Target, a DUF3263 domain-containing protein from Mycobacteriales: MRDTVPNNLDQAILTFGQAWWRYGGGSDEDIYVEFGMSARSYFERLRALLDGQAGASLDEQTRGQMHAICLRRLH

Starting design, an 89-residue minibinder: MVYSEEEVAELYKEAEEAAKEFFEKYYDENDSKEEQARKLLEFVRKKGAKSDDDEIHFALFIIKYRVRQGKNISITKMYKIFKKVLEEQ

Modelled complex:
């Protein structure tokens, strides 16, 4: 149970972002269906993950693009 | 590099027609998820997808059609399976 550093939800949030950043990051409805959360909550969590250790494993271009999507969707 | 909302809607409309054909003609619920993914990627390739990335995303739009019909399918899981299948080719 406590033997994994990355949260399963955190991994899913990152993977969803990788799948959809070129397409606007995911619709509000798709995010709710996938995670049961608002788009605002999703992008706040994604941004935090991208700024932390979980985001360090992404190539720089992908991480930067996903971060830009978060900023756009949160403003 | 990032598609507009209007462009995404157009891509989904194209995928909706393709999805109706795929799920009527080629989908087999008894196939494993990996076999279902392989069949879908082959179908998408026949529709003119030009790169592995284009194939995956068109396939995800087809899955999105299914999710919108109320099927319980994880887009995240399917994305990982598509990536795995393409790496094995």
């Amino acid at each position: 149970m406590r033997d994994t550093v990355p949260n399963n939800l955190d991994q899913a949030i990152l993977t969803f972002g990788q799948a959809w950043w070129r397409y606007g990051g995911g619709s509000d409805e798709d995010i709710y269906v996938e995670f049961g959360m608002s788009a605002r909550s999703y992008f706040e969590r994604l941004r935090a993950l991208l700024d932390g250790q979980a985001g360090a494993s992404l190539d720089e271009q992908t991480r930067g693009q996903m971060h830009a999507i978060c900023l756009r969707r949160l403003h | 590099m990032v598609y507009s909302e209007e462009e995404v809607a157009e891509l989904y409309k194209e995928a909706e027609e393709a999805a109706k054909e795929f799920f009527e003609k080629y989908y087999d619920e008894n196939d494993s998820k990996e076999e279902q993914a392989r069949k879908l990627l082959e179908f998408v390739r026949k529709k003119g997808a030009k790169s592995d990335d284009d194939e995956i995303h068109f396939a995800l739009f087809i899955i999105k059609y299914r999710v919108r019909q109320g099927k319980n399918i994880s887009i995240t899981k399917m994305y990982k399976i598509f990536k795995k299948v393409l790496e094995e080719q």

The site comprised a target loop bearing W21, R22 and Y23 and the helical surfaces on either side of it. The binder's N-terminal V2 and Y3 lay along that loop, and its V8 and L11, in helix 1, met target Y23. From binder helix 3, H57, L60 and F61 covered target A19, W20 and Y23, while D53 and K64 formed salt bridges with target R22 and D30, respectively. Binder S74, I75 and T76, around the start of helix 4, hydrogen-bonded to target E34, and binder Y79 and K80 rested against the target helix carrying T15.

All structures and binding changes described here were predicted by computation, and none was observed experimentally. Each step edited the incumbent, meaning the best binder up to that point, and was compared with it.

## Step 1: M1Q

With M1Q, predicted binding stayed about level with the incumbent's. Methionine at the tip of the binder's N-terminal loop only grazed target R22, and glutamine did the same, suggesting that this side chain contributed little. The starting design remained the incumbent.

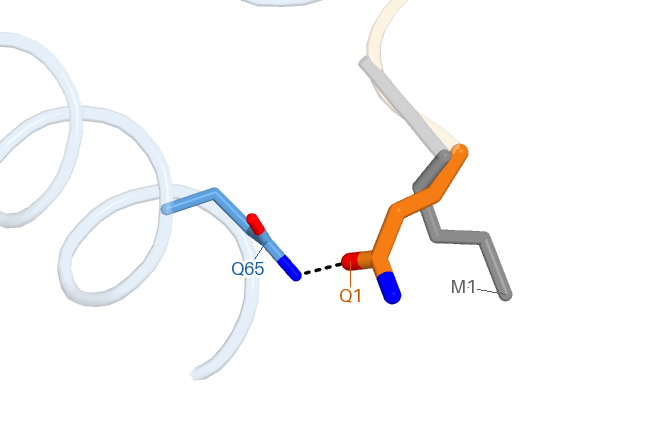
M1Q near target Q65, with the old side chain in gray, the new one in orange and the target residue in blue. In every panel, a dashed line is a polar contact in that particular model; the text counts only contacts that most of the models share.

## Step 2: V2A/F61L

Upon V2A/F61L, the complex was predicted to form less readily. Binder V2 had nestled against target W21, R22 and I69, and binder F61 against target W20 and Y23. The variant could not be placed reliably, so its contacts were unknown. Both edits removed nonpolar surface, a plausible cause, but this step could not divide the loss between them. Neither was kept.

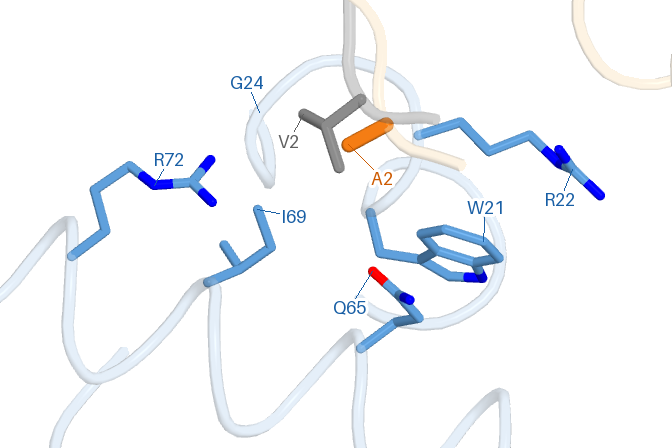
V2A with target W21, R22 and I69 among the surrounding residues.

## Step 3: H57R

Carrying H57R, the binder was expected to bind the target less readily. H57, in helix 3, had hydrogen-bonded to the backbone of target A19 while leaning on target Y23. No dependable arrangement emerged for the arginine variant. A long, flexible, charged side chain probably could not do both jobs of the compact ring, and histidine stayed.

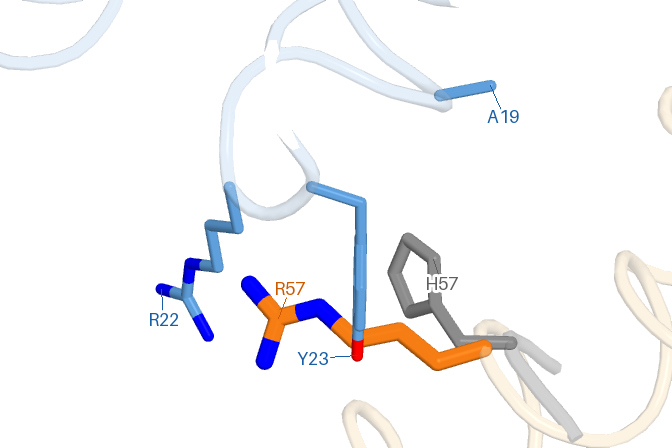
H57R, laid onto the earlier design's pose, with target A19, R22 and Y23.

## Step 4: V2I

The V2I variant's affinity was estimated to be higher than the incumbent's. Isoleucine at this loop position touched the same target residues as valine: W21, R22 and I69. It retained the β-branched shape and added a carbon, so it may have filled the same nonpolar niche more completely. The V2I design became the incumbent.

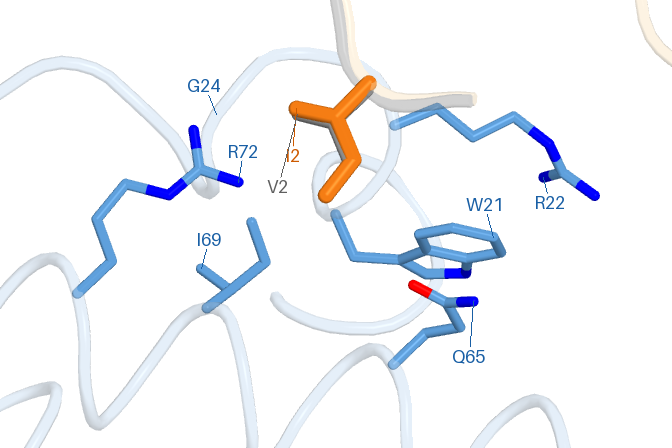
V2I beside target W21, R22, G24, Q65, I69 and R72.

## Step 5: F61I/R68K

With F61I/R68K, computed binding deteriorated sharply. Both positions lay in binder helix 3, where F61 had contacted target W20 and Y23, and R68 had only brushed target E29. The variant's position on the target was uncertain. Loss of the aromatic ring seemed the likelier cause, given its closer contacts, but the edits were not separated. Both were dropped.

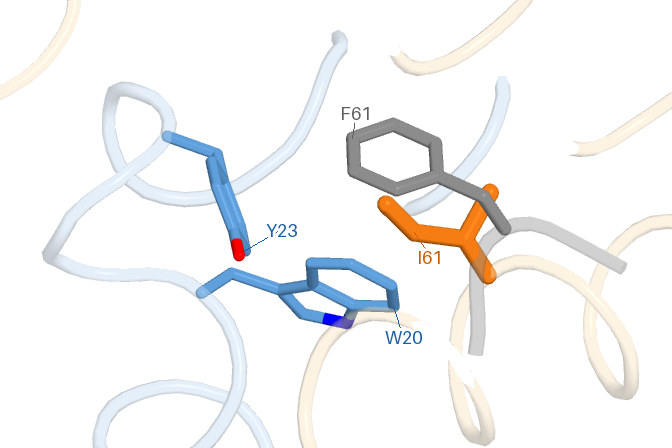
F61I with target W20 and Y23.

## Step 6: V8L

Upon V8L, the modelled complex formed far less readily. V8, in binder helix 1, had sat against target Y23, and the leucine variant gave no trustworthy structure of the complex. Leucine is also hydrophobic and generally suits helices, so the likely problem was its longer reach in a space already shared by several binder side chains. Valine was retained.

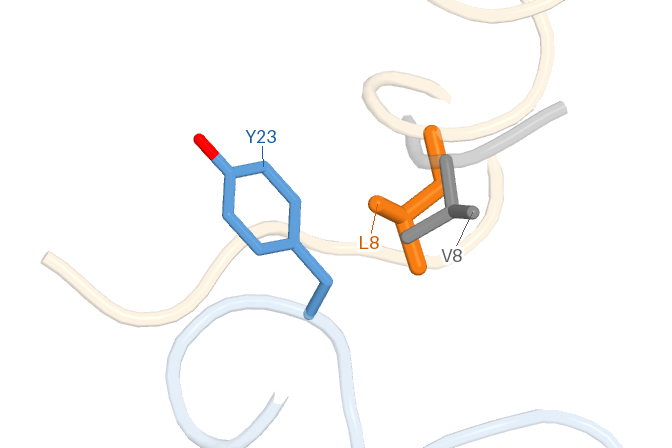
V8L next to target Y23.

## Step 7: I2H

Carrying I2H, the binder was predicted to engage the target much less readily. Isoleucine had supplied an aliphatic surface to target W21, R22 and I69, whereas no contacts could be assigned securely to histidine. A flat, polar ring was presumably a poor match for this largely nonpolar niche. The incumbent kept I2.

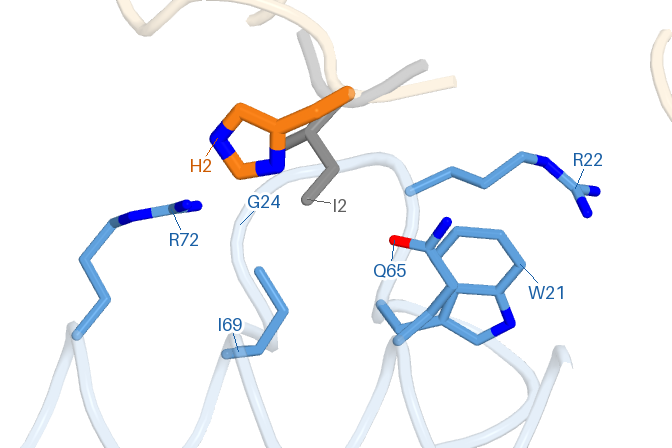
I2H with neighboring target residues including W21, R22 and I69.

## Step 8: T76K

The T76K variant's affinity was estimated to be far below the incumbent's. In the incumbent, T76 of helix 4 lay against target T15, F16 and E34 and hydrogen-bonded to E34 through both backbone and side chain. The lysine variant found no convincing placement. Although lysine might have paired with the glutamate, it was probably too long and too costly to bury in this recess. The edit was discarded.

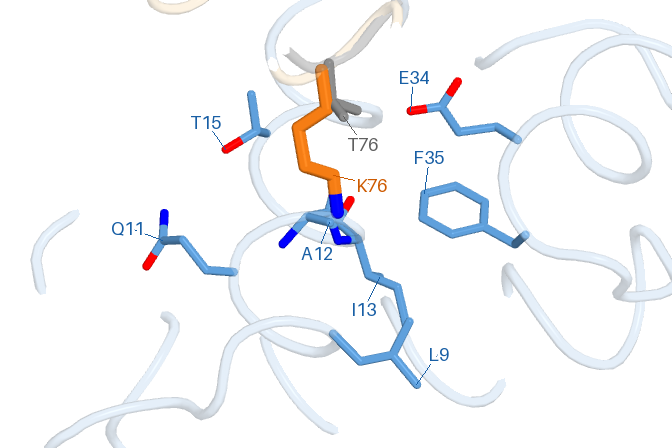
T76K, laid onto the earlier design's pose, with target residues including A12, T15, E34 and F35.

## Step 9: M1Y/L60H

With M1Y/L60H, predicted binding weakened. Binder Y1 skimmed target R22 as methionine had, and H60 in helix 3 still met target W20. New contacts even appeared elsewhere: binder Y12 hydrogen-bonded to target D30, while binder H57 and K64 settled against target A19 and W20, respectively.

The contacts therefore did not explain the loss. Putting a polar ring in place of leucine against tryptophan may have carried a cost, but neither edit was tested alone, and neither was kept.

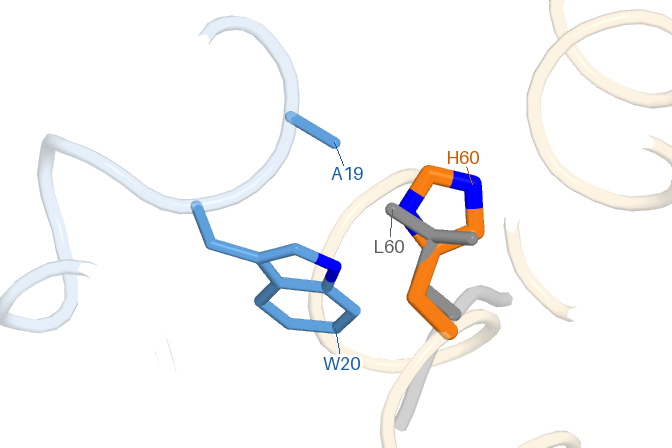
L60H beside target A19 and W20.

## Step 10: Y3N

Upon Y3N, the complex was computed to form much less readily. Binder Y3 had tied the N-terminal loop to target R22 through a hydrogen bond between backbones, while resting against target Y23. The variant's binding geometry was unresolved. Asparagine could in principle make the same backbone bond, which pointed to the missing ring as the likely problem. Tyrosine stayed.

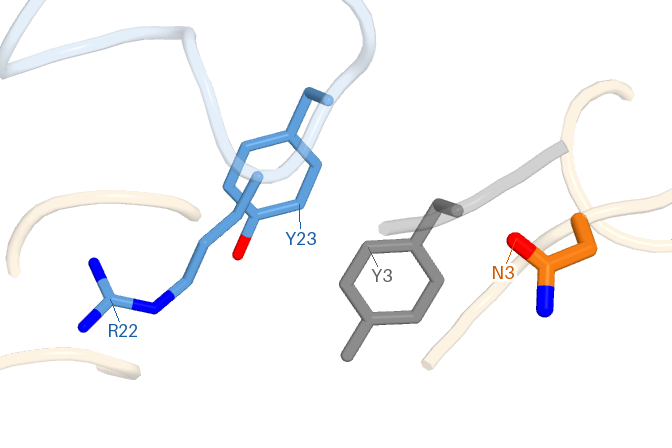
Y3N, laid onto the earlier design's pose, with target R22 and Y23.

## Step 11: Y3M

Carrying Y3M, the binder was expected to bind less readily than the incumbent. Again, no reliable structure showed whether the contacts with target R22 and Y23 survived. The loss was smaller than with asparagine, consistent with methionine replacing some of tyrosine's nonpolar bulk but not its flat face. The edit was not carried forward.

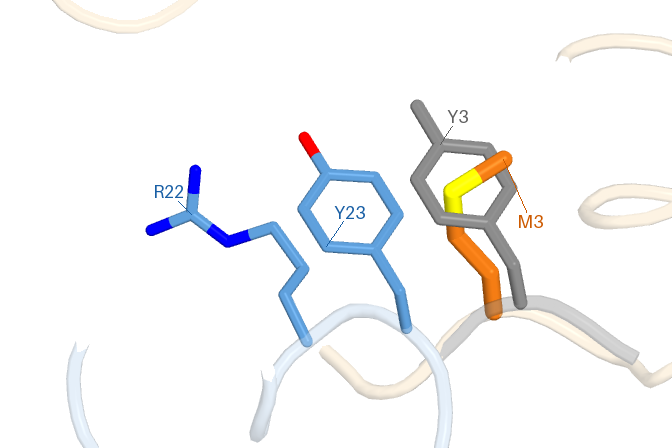
Y3M alongside target R22 and Y23.

## Step 12: T76W

The T76W variant's estimated affinity was much lower than the incumbent's. Threonine had fitted among target T15, F16 and E34, but with tryptophan the binder could not be positioned with any certainty. A charged side chain and an aromatic one had now both fared badly here, making their large size the simplest shared explanation. The incumbent was unchanged.

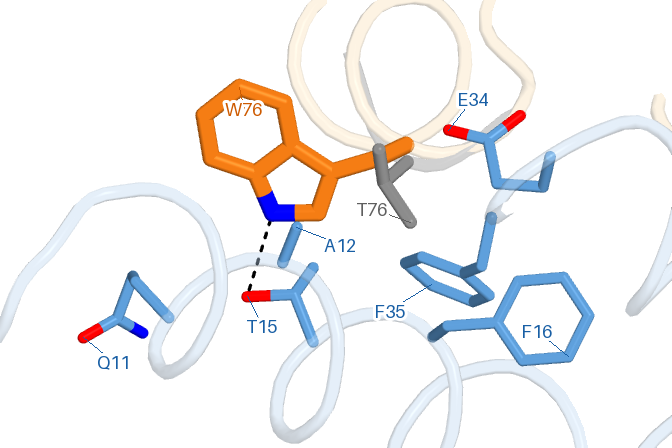
T76W among target Q11, A12, T15, F16, E34 and F35.

## Step 13: F61L

With F61L alone, modelled binding deteriorated greatly. Phenylalanine had spanned target W20 and Y23, and the leucine variant yielded no credible arrangement. This step isolated binder position 61 and suggested that hydrophobicity was insufficient there: the target's aromatic pair seemed to need a broad ring against it. F61L could thus have accounted for the loss in step 2, although that comparison involved a different incumbent. F61 was retained.

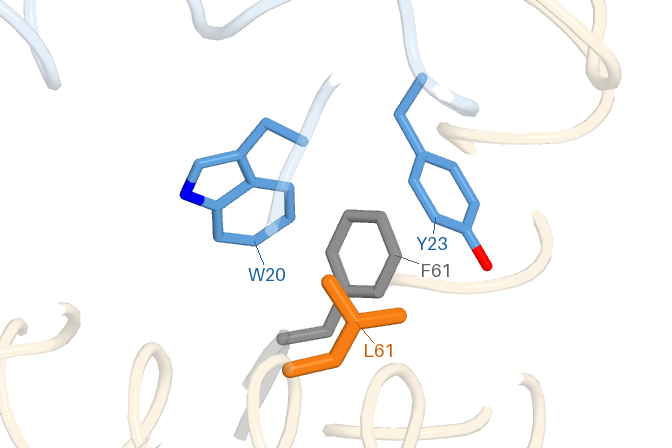
F61L beside target W20 and Y23.

## Step 14: H57E

Upon H57E, the complex was predicted to form far less readily. Histidine's contacts with target A19 and Y23 had no dependable counterpart in the variant. Charged glutamate cannot donate a hydrogen bond to a backbone carbonyl and has no ring to set against tyrosine. Since arginine had also lost ground, histidine's shape and bonding geometry probably mattered more than either charge. The edit was dropped.

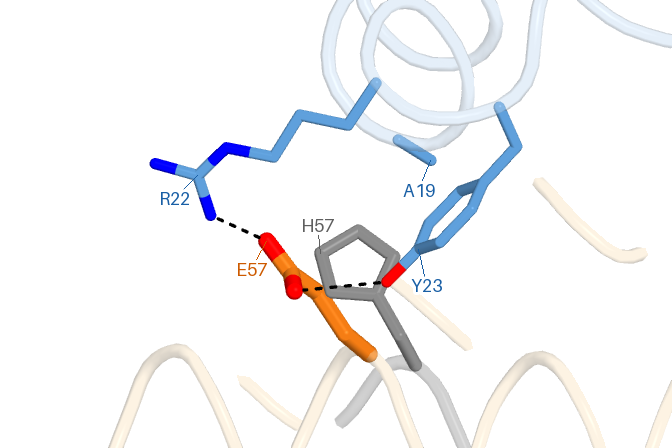
H57E with target A19, R22 and Y23.

## Step 15: F61D/Y79R

Carrying F61D/Y79R, the binder was computed to bind much less readily. Binder F61 had adjoined target W20 and Y23, while Y79 in helix 4 had lain across target T15, Q18 and A19. Both rings gave way to charged groups, and the new contacts could not be established. The sensitivity of position 61 made aspartate a plausible cause by itself, leaving the effect of Y79R unknown. Neither edit was kept.

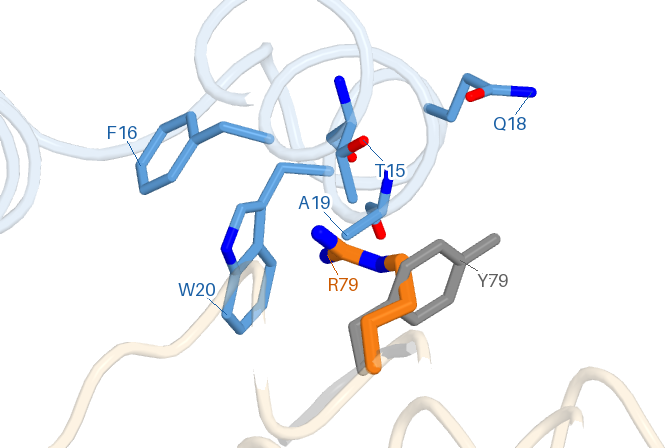
Y79R, laid onto the earlier design's pose, with target T15, F16, Q18, A19 and W20.

## Step 16: T76V

The T76V variant's affinity was estimated to be far higher than the incumbent's. Valine preserved the packing with target T15, F16 and E34 and the backbone hydrogen bond to E34. It gave up threonine's side-chain hydrogen bond and added contact with target A12.

Valine has nearly the shape of threonine, with a methyl in place of the hydroxyl. Together with the lysine and tryptophan results, this suggested a small, mostly nonpolar recess where a snug methyl was worth more than the polar bond. The V2I/T76V design became the incumbent.

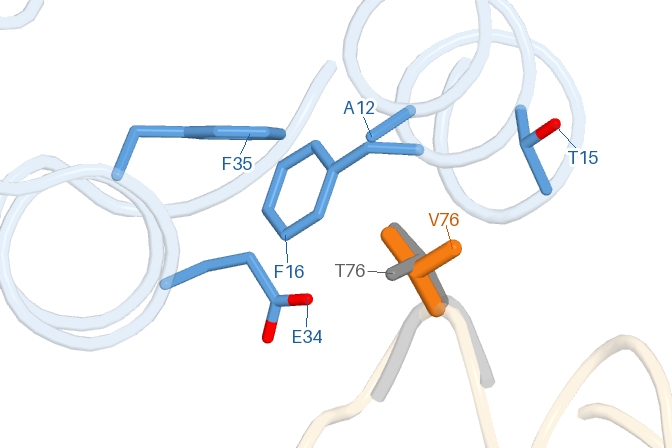
T76V among target A12, T15, F16, E34 and F35.

## Step 17: E24K/K64R

With E24K/K64R, predicted binding improved. Binder position 24, in helix 1, had no persistent contact with the target before or after. In helix 3, R64 maintained the packing and salt bridge that lysine had made with target D30. Elsewhere, binder Y3 gained packing against target R22, and binder R68 against target E29.

Arginine's broad charged group may have suited D30 better, and E24K may have made the binder more attractive to the target's acidic residues from a distance. Neither edit could be credited alone, and both were carried forward.

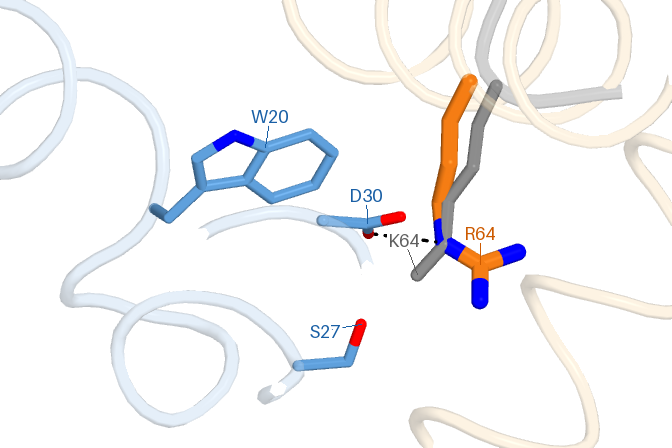
K64R with target W20, S27 and D30.

## The resulting design

The best design overall was V2I/E24K/K64R/T76V: MIYSEEEVAELYKEAEEAAKEFFKKYYDENDSKEEQARKLLEFVRKKGAKSDDDEIHFALFIIRYRVRQGKNISIVKMYKIFKKVLEEQ

It was predicted to bind far better than the starting design, and its interface was modelled with confidence. Most original contacts persisted, although binder I2 now lay against target W21 and R22 without I69. Binder R68 formed a salt bridge with target E29, binder V67 met target V33, and binder I75 reached target F16 as well as W20.

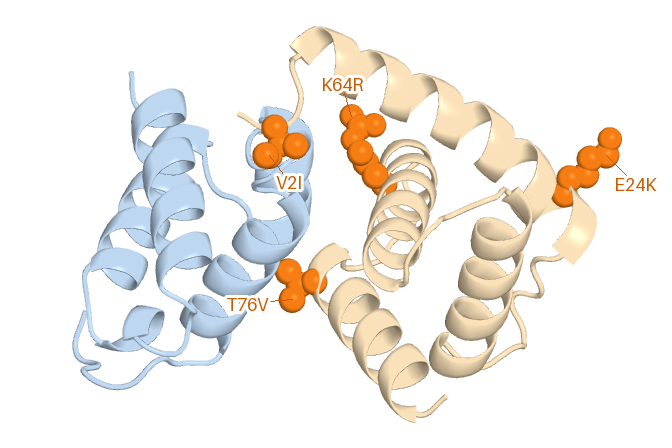
The whole final complex, with the target in pale blue, the binder in pale orange and the side chains that differ from the start as orange spheres.

## What the predictions favored

Around target W20 and Y23, the predictions favored a close-fitting set of binder rings: phenylalanine at 61, tyrosine at 3, and histidine at 57, which also hydrogen-bonded to the backbone of target A19. They favored β-branched nonpolar side chains of particular sizes, with isoleucine at 2 beside target W21 and R22, valine at 8 against target Y23, and valine at 76 among target A12, T15, F16 and E34. Binder L60 and Y79 added packing, though each was edited only alongside another position.

The preferred design also held target E34 through binder S74 and the backbone of positions 75 and 76. It matched charges by pairing binder D53, R64 and R68 with target R22, D30 and E29, respectively, although no step isolated the value of those pairs. The predictions argued against replacing the rings at 3, 57 and 61 with aliphatic, amide or charged side chains, putting a polar ring at 2, or lengthening the side chains at 8 and 76.